Researcher: A binder for this AraC effector-binding domain-containing protein from Bacillota has to cover aromatic and aliphatic side chains while accommodating the amides, charges and backbone groups around them. How does a 90-residue minibinder meet both demands?

The target is: MDGKLVSVESFKTVGITYFGNNSNGEIPKLWEVFNNRYKDIKQKSESMLCYGICDDEMDSEGRFHYTACAEVDSFQDVPEGMETGVVPDGKYLVYTYEGAIKDLGDFYNNIFTKWLPDSEYEVDYRPQFELYDTRFMDNGEFDVYIPVK

The starting binder is: PTLKEMFLEAVKEEAKNATNPEYKAFLESFVEYFKEHMDEIEDDADEIAKLFRKHKKQYVEENEPEEMNAIYFYILIYFLLLYLAKKKAQ

In silico complex, binder last:
Amino acid sequence: MDGKLVSVESFKTVGITYFGNNSNGEIPKLWEVFNNRYKDIKQKSESMLCYGICDDEMDSEGRFHYTACAEVDSFQDVPEGMETGVVPDGKYLVYTYEGAIKDLGDFYNNIFTKWLPDSEYEVDYRPQFELYDTRFMDNGEFDVYIPVK
Amino acid sequence: PTLKEMFLEAVKEEAKNATNPEYKAFLESFVEYFKEHMDEIEDDADEIAKLFRKHKKQYVEENEPEEMNAIYFYILIYFLLLYLAKKKAQ
């Protein structure tokens, strides 16, 4: 699969971060907590987009940081217990997932072991993220944004 | 237990613990829908996701919930199904 190259302007986020390996369903729980508190975020942008952000690589124990968040216009009135973030502007290779749940692991594996290495692009040191919009609710489709130089 | 049974109990627990009223109402509606239709599908995560999408589409049309809440419902359910499928395979 060829990724689609796009340029993304910098954006601000407010959300909740998890650190671990998701071995006990902790990322689903993170999204539940975020969903129950979504209305507390007062500065949500008009886009109403949500992101799952990974800003580091897995450690030797398979642990990583994952942030469930919304785009905001400012860091004013950030709810207690939530964190702010900034995704820098830059270029991304975008891979759209349209497949079955059982194939999701293969999708991520193919990105990092085949499609991205076979591309002309090099990974940049910026956050990667998942973008969730109405396609996700309608068809289970979402985008994976890989930062590239 | 079957993946369908594990999923039903997980969604019931999520509904019990939900504090957002719109999210809670959706989950409670889906629990009743899933109980009614779960015997019509194979014991498989993608079949469960299809039932969820079908009910979600009808629920949104009838209740007109906030769009972003509906996206969060789908995100939660997909990650929960992935987790439960892995637990059953072990």

Modeller: It lays helix 4 across target W31, Y132 and F136, while helix 3 reaches target I101 and M137. All structures here are predictions, and each binding outcome is computed from them rather than measured. We compare every variant with the parent, the best design so far.

Researcher: What does Y74S+F79Y do to the binder?

Modeller: It is predicted to weaken binding. In the parent's helix 4, Y74 lies against target F136, M137 and G140, and F79 against target I27, P28 and W31. The variant cannot be placed reliably. Serine may give up useful surface, or the added hydroxyl may be awkward to bury, but the effects cannot be separated.

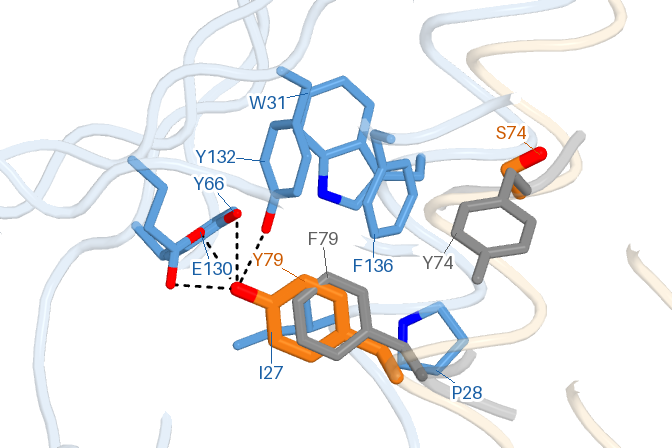
Y74S+F79Y, with old side chains gray, new ones orange, and target I27, P28, W31, Y66, E130, Y132 and F136 blue. Dashes in these pictures mark polar contacts in a single prediction; a bond that most other predictions lack is treated as absent in the text.

Researcher: And D46A, in helix 3?

Modeller: That is a predicted loss. D46 touches target A100 and I101 and hydrogen-bonds to the I101 backbone. Alanine's methyl cannot make that bond, which may explain why the variant's position on the target is uncertain.

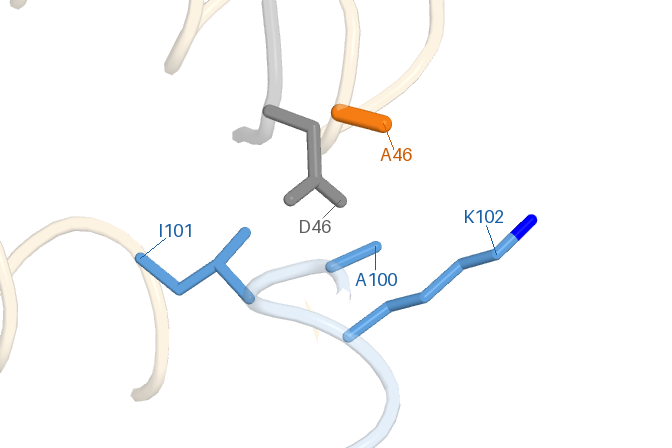
D46A beside target A100, I101 and K102.

Researcher: What about I75V, in helix 4?

Modeller: It is predicted to strengthen binding greatly, and becomes the parent. Valine keeps isoleucine's contacts with target W31, Y132 and F136 using one carbon fewer. Binder Y23 now meets target N36, and binder R53 hydrogen-bonds to the target M137 backbone, although some contacts go, including binder I71 with target M137. The smaller side chain may let the binder seat more comfortably.

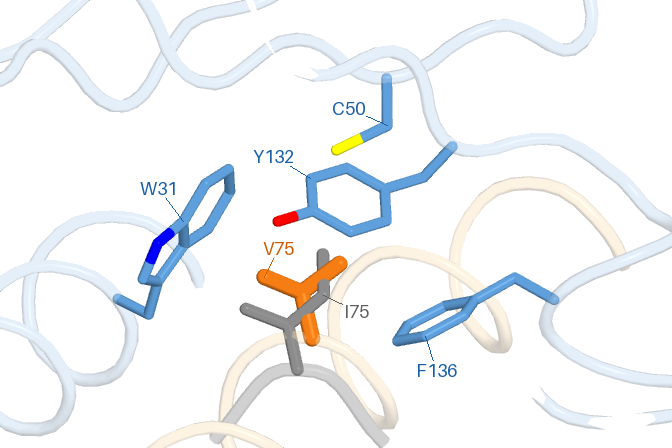
I75V among target W31, C50, Y132 and F136.

Researcher: How does A70F+L81I fare in the same helix?

Modeller: It is expected to be a much weaker binder. A70 rests on target M137, whereas phenylalanine only grazes it, and binder R53 loses its hydrogen bond and packing there. Position 81 still touches target I101. The ring may disturb the fit around M137, though isoleucine's branching could also contribute.

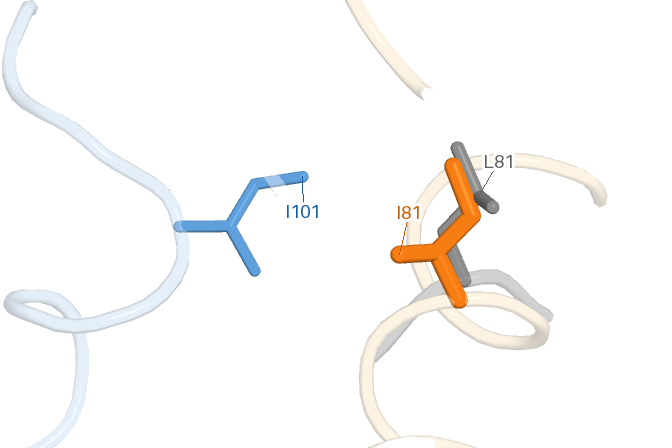
L81I next to target I101.

Researcher: What happens with A45I, in helix 3?

Modeller: A large loss is predicted. A45 sits against target I101, and the variant has no dependable bound arrangement. Isoleucine is also nonpolar, so the likely problem is too much bulk in a space that suits a methyl.

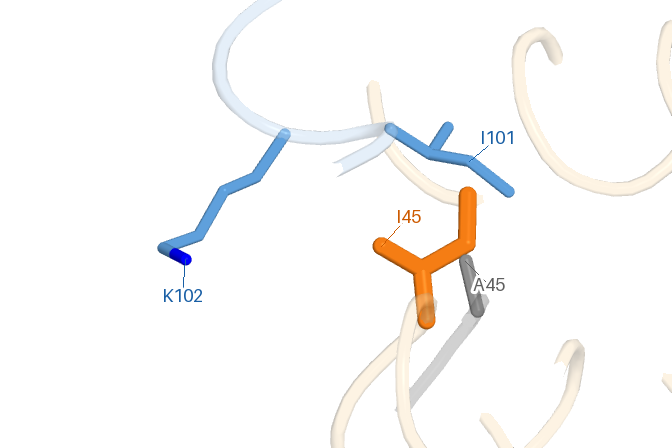
A45I near target I101 and K102.

Researcher: And E67F+Y72F?

Modeller: The pair is predicted to weaken binding sharply. Loop residue E67 has no consistent partner, while F67 reaches target M48 and M137. In helix 4, Y72 contacts target W31, F34, C50 and A70, and its backbone hydrogen-bonds to target N35. F72 only packs against W31 and N35. The added nonpolar contacts apparently fail to compensate, but either substitution could be responsible.

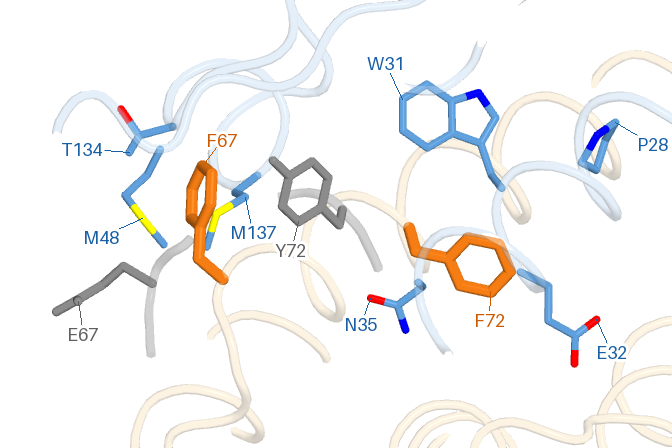
E67F+Y72F with target W31, N35, M48 and M137.

Researcher: What does F73V do in helix 4?

Modeller: It gives a predicted gain and is carried forward alongside I75V. F73 leans on target N35, whereas V73 hydrogen-bonds to it through the binder backbone. Binder E14 gains a hydrogen bond to target N36, and binder E67 and I71 meet target K39 and M137, respectively. Removing the ring may let this polar edge approach more closely.

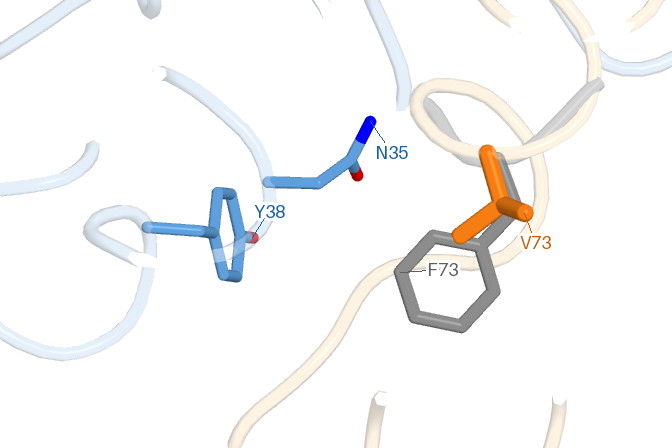
F73V beside target N35 and Y38.

Researcher: How about N69H+Y78F?

Modeller: Binding is predicted to weaken greatly. Loop position 69 stays against target Y38, and position 78 in helix 4 keeps target I101, F136 and F142 while adding L104. Farther away, binder E14, N20 and Y23 all lose interactions with target N36. That suggests a shift in seating, which cannot be assigned to either substitution alone.

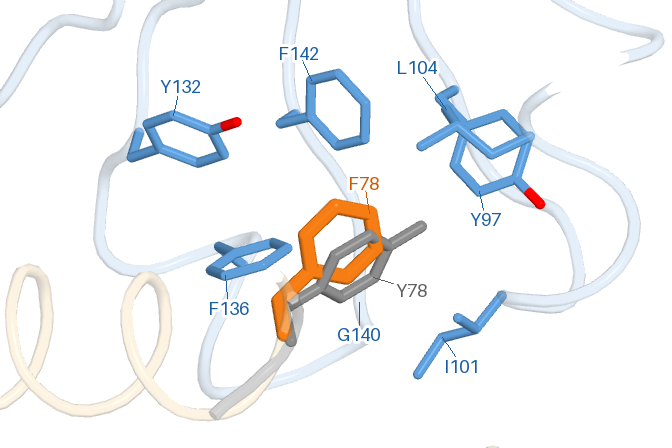
Y78F among target I101, L104, F136 and F142.

Researcher: What follows from I71A+L80F, both in helix 4?

Modeller: A far weaker binder is expected. I71 contacts target Y132, D133 and M137, while L80 only brushes target P28. The variant's placement is too uncertain to interpret. Lost packing at 71 and extra bulk at 80 are both plausible causes.

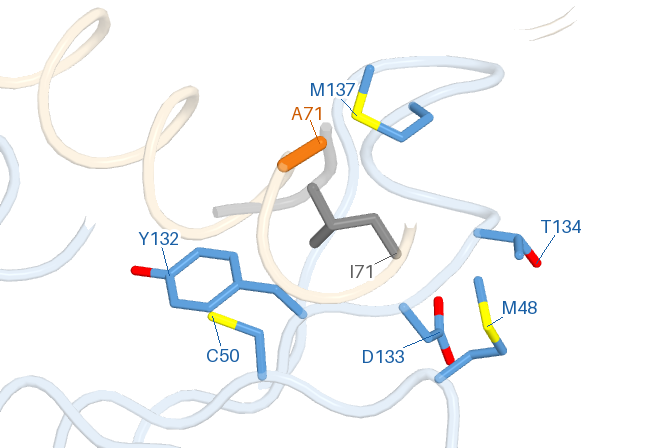
I71A, with the variant laid onto the parent's pose, near target M48, C50, Y132, D133 and M137.

Researcher: And L81K?

Modeller: That brings a large predicted loss. L81, late in helix 4, makes a nonpolar contact with target I101, and no trustworthy complex emerges with lysine. A charge is probably costly beside a hydrocarbon side chain that cannot replace the water around it.

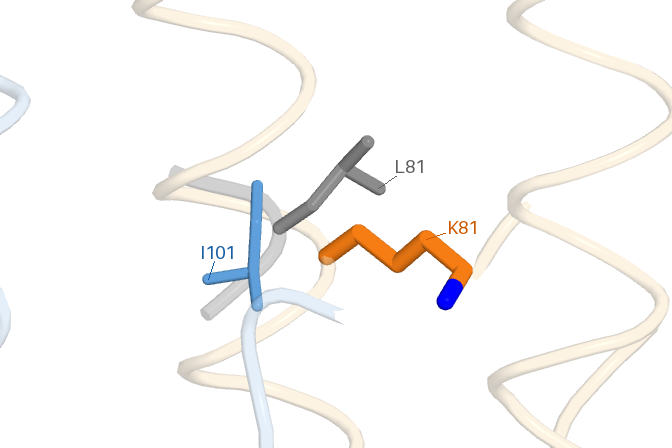
L81K beside target I101.

Researcher: What about Y72A+L76N, in helix 4?

Modeller: This variant is expected to be a much stronger binder, and becomes the parent. A72 keeps target W31 and F34 and the backbone hydrogen bond to target N35. It gives up tyrosine's contacts with target Y38, C50 and A70 and its bond to the target L49 backbone. Like leucine, N76 touches target W31 and E32, but it replaces packing on target P28 with a hydrogen bond to that backbone.

Binder N69 also gains hydrogen bonds to target Y38 and the M48 backbone, as binder N20 does to the target N35 backbone. Less bulk may allow these polar groups to pair, but the credit belongs to both substitutions together.

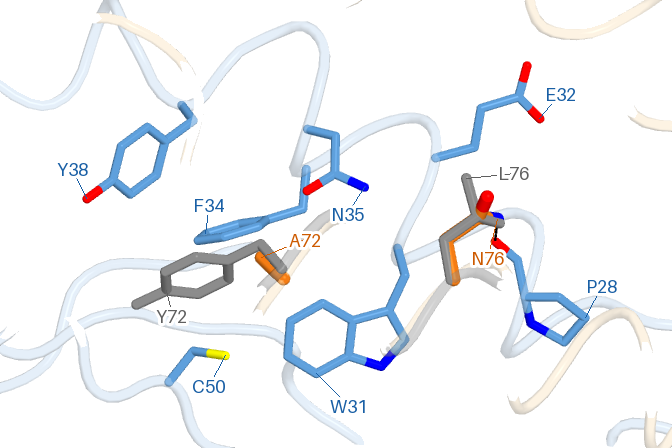
Y72A+L76N with target P28, W31, E32, F34, N35, Y38 and C50.

Researcher: What does E67Q do in the loop?

Modeller: Predicted binding is essentially unchanged, so the parent stays. Glutamate and glutamine both lie against target K39, which binder P21 now touches too. The negative charge seems to add little, despite the neighbouring lysine.

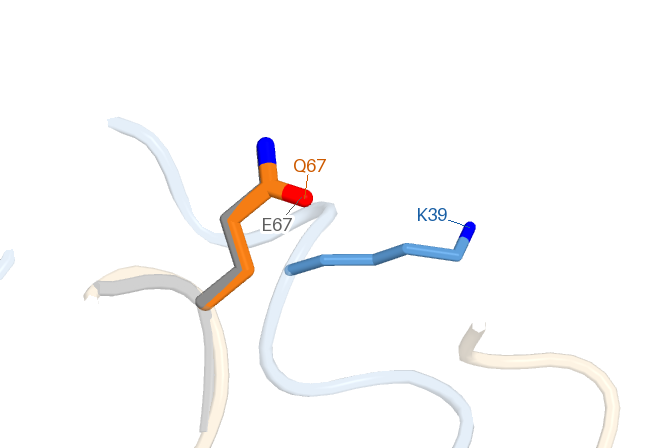
E67Q next to target K39.

Researcher: And E14I, in helix 1?

Modeller: It is expected to bind about as well, and is not kept. E14 touches target E32, placing two negative charges close together. Isoleucine keeps the contact without the charge, so any repulsion is perhaps mild, or its relief is offset.

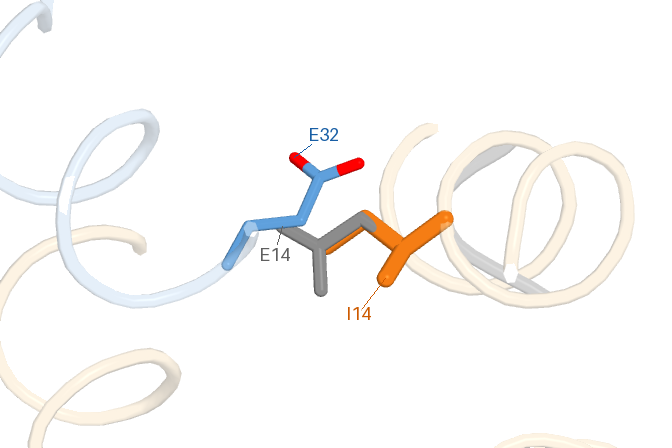
E14I next to target E32.

Researcher: How does L81F fare?

Modeller: It is predicted to weaken binding. Phenylalanine meets target I101 as leucine does. Elsewhere, binder F79 trades target L104 for I27, while binder I71 and Y78 gain target T134 and L104, respectively. These contacts do not clearly explain the loss.

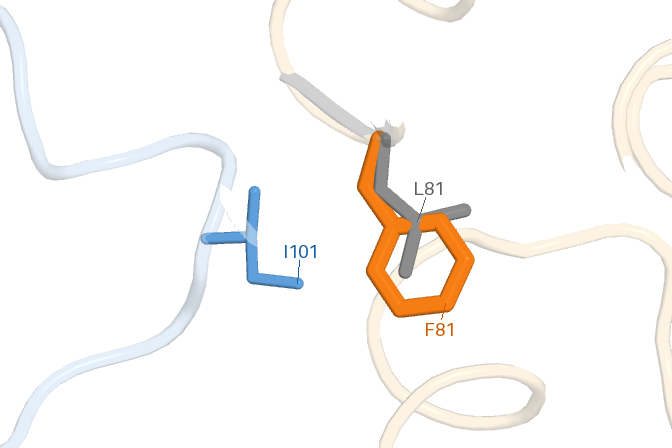
L81F beside target I101.

Researcher: What about its neighbour, L80M?

Modeller: No appreciable change is predicted, and leucine stays. Both side chains only skim target P28, so exchanging one flexible nonpolar group for another probably matters little here.

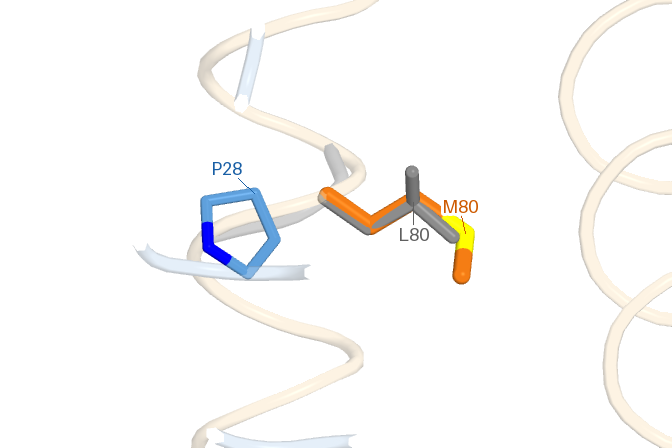
L80M near target P28.

Researcher: And N69M+Y74W?

Modeller: The result is a large predicted loss. In the loop, N69 hydrogen-bonds to target Y38 and the M48 backbone, while methionine finds no lasting contact. In helix 4, W74 keeps tyrosine's contact with target F136, bonds to its backbone and adds target M137. Binder N20 loses its bond to target N35, and binder R53 leaves target M137. Losing the amide's bonds is a plausible cause, though tryptophan's bulk may share the blame.

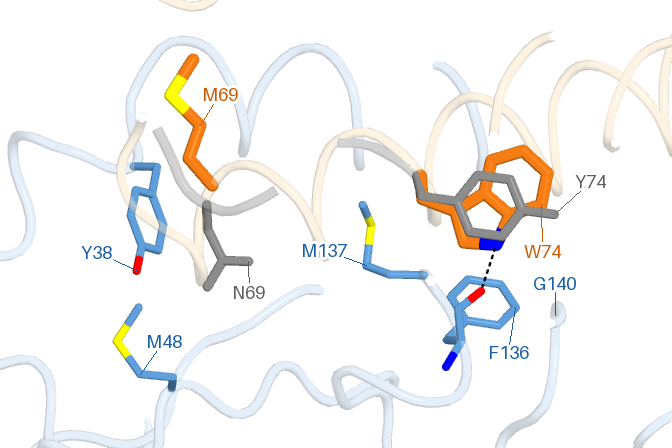
N69M+Y74W with target Y38, M48, F136, M137 and G140.

Researcher: Which design is best overall?

Modeller: The one carrying Y72A+F73V+I75V+L76N, which is expected to be a far stronger binder than the start and has a confidently predicted interface.

Its sequence is: PTLKEMFLEAVKEEAKNATNPEYKAFLESFVEYFKEHMDEIEDDADEIAKLFRKHKKQYVEENEPEEMNAIAVYVNIYFLLLYLAKKKAQ

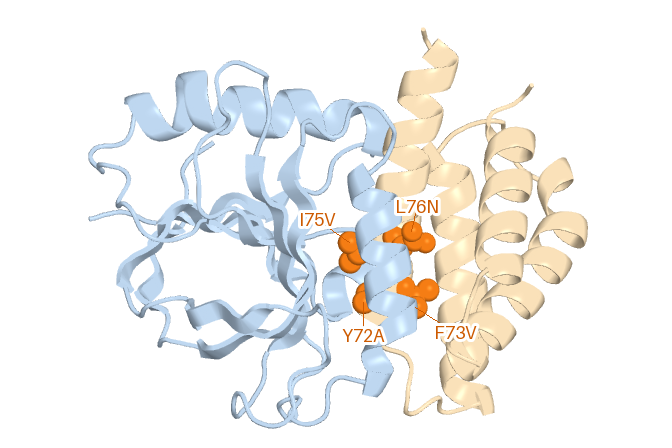
The whole final complex, with the target pale blue, the binder pale orange, and the side chains of Y72A+F73V+I75V+L76N as orange spheres.

Researcher: So what does this target want from a binder?

Modeller: The predictions favor compact side chains in the middle of helix 4. Valine suits position 75, against target W31, Y132 and F136, and position 73, beside target N35. Alanine at 72 and asparagine at 76 are favored as a pair. Around them, binder Y74 and Y78 cover target F136, and binder I71 and F79 reach target Y132, although these four are only changed in paired variants.

Near target I101, the predictions favor a small A45, a hydrogen-bonding D46 and leucine at 81. Along the polar edge, binder N20, N69 and N76 offer amides to the target backbone. Positions 14, 67 and 80 tolerate the single substitutions tried.

The things to avoid are bulk at 45, removal of the hydrogen-bonding group at 46, and lysine or phenylalanine at 81, with less direct evidence against enlarging 70 or replacing N69. Overall, the predictions favor a close nonpolar fit bordered by well-placed hydrogen bonds over simply adding hydrophobic surface.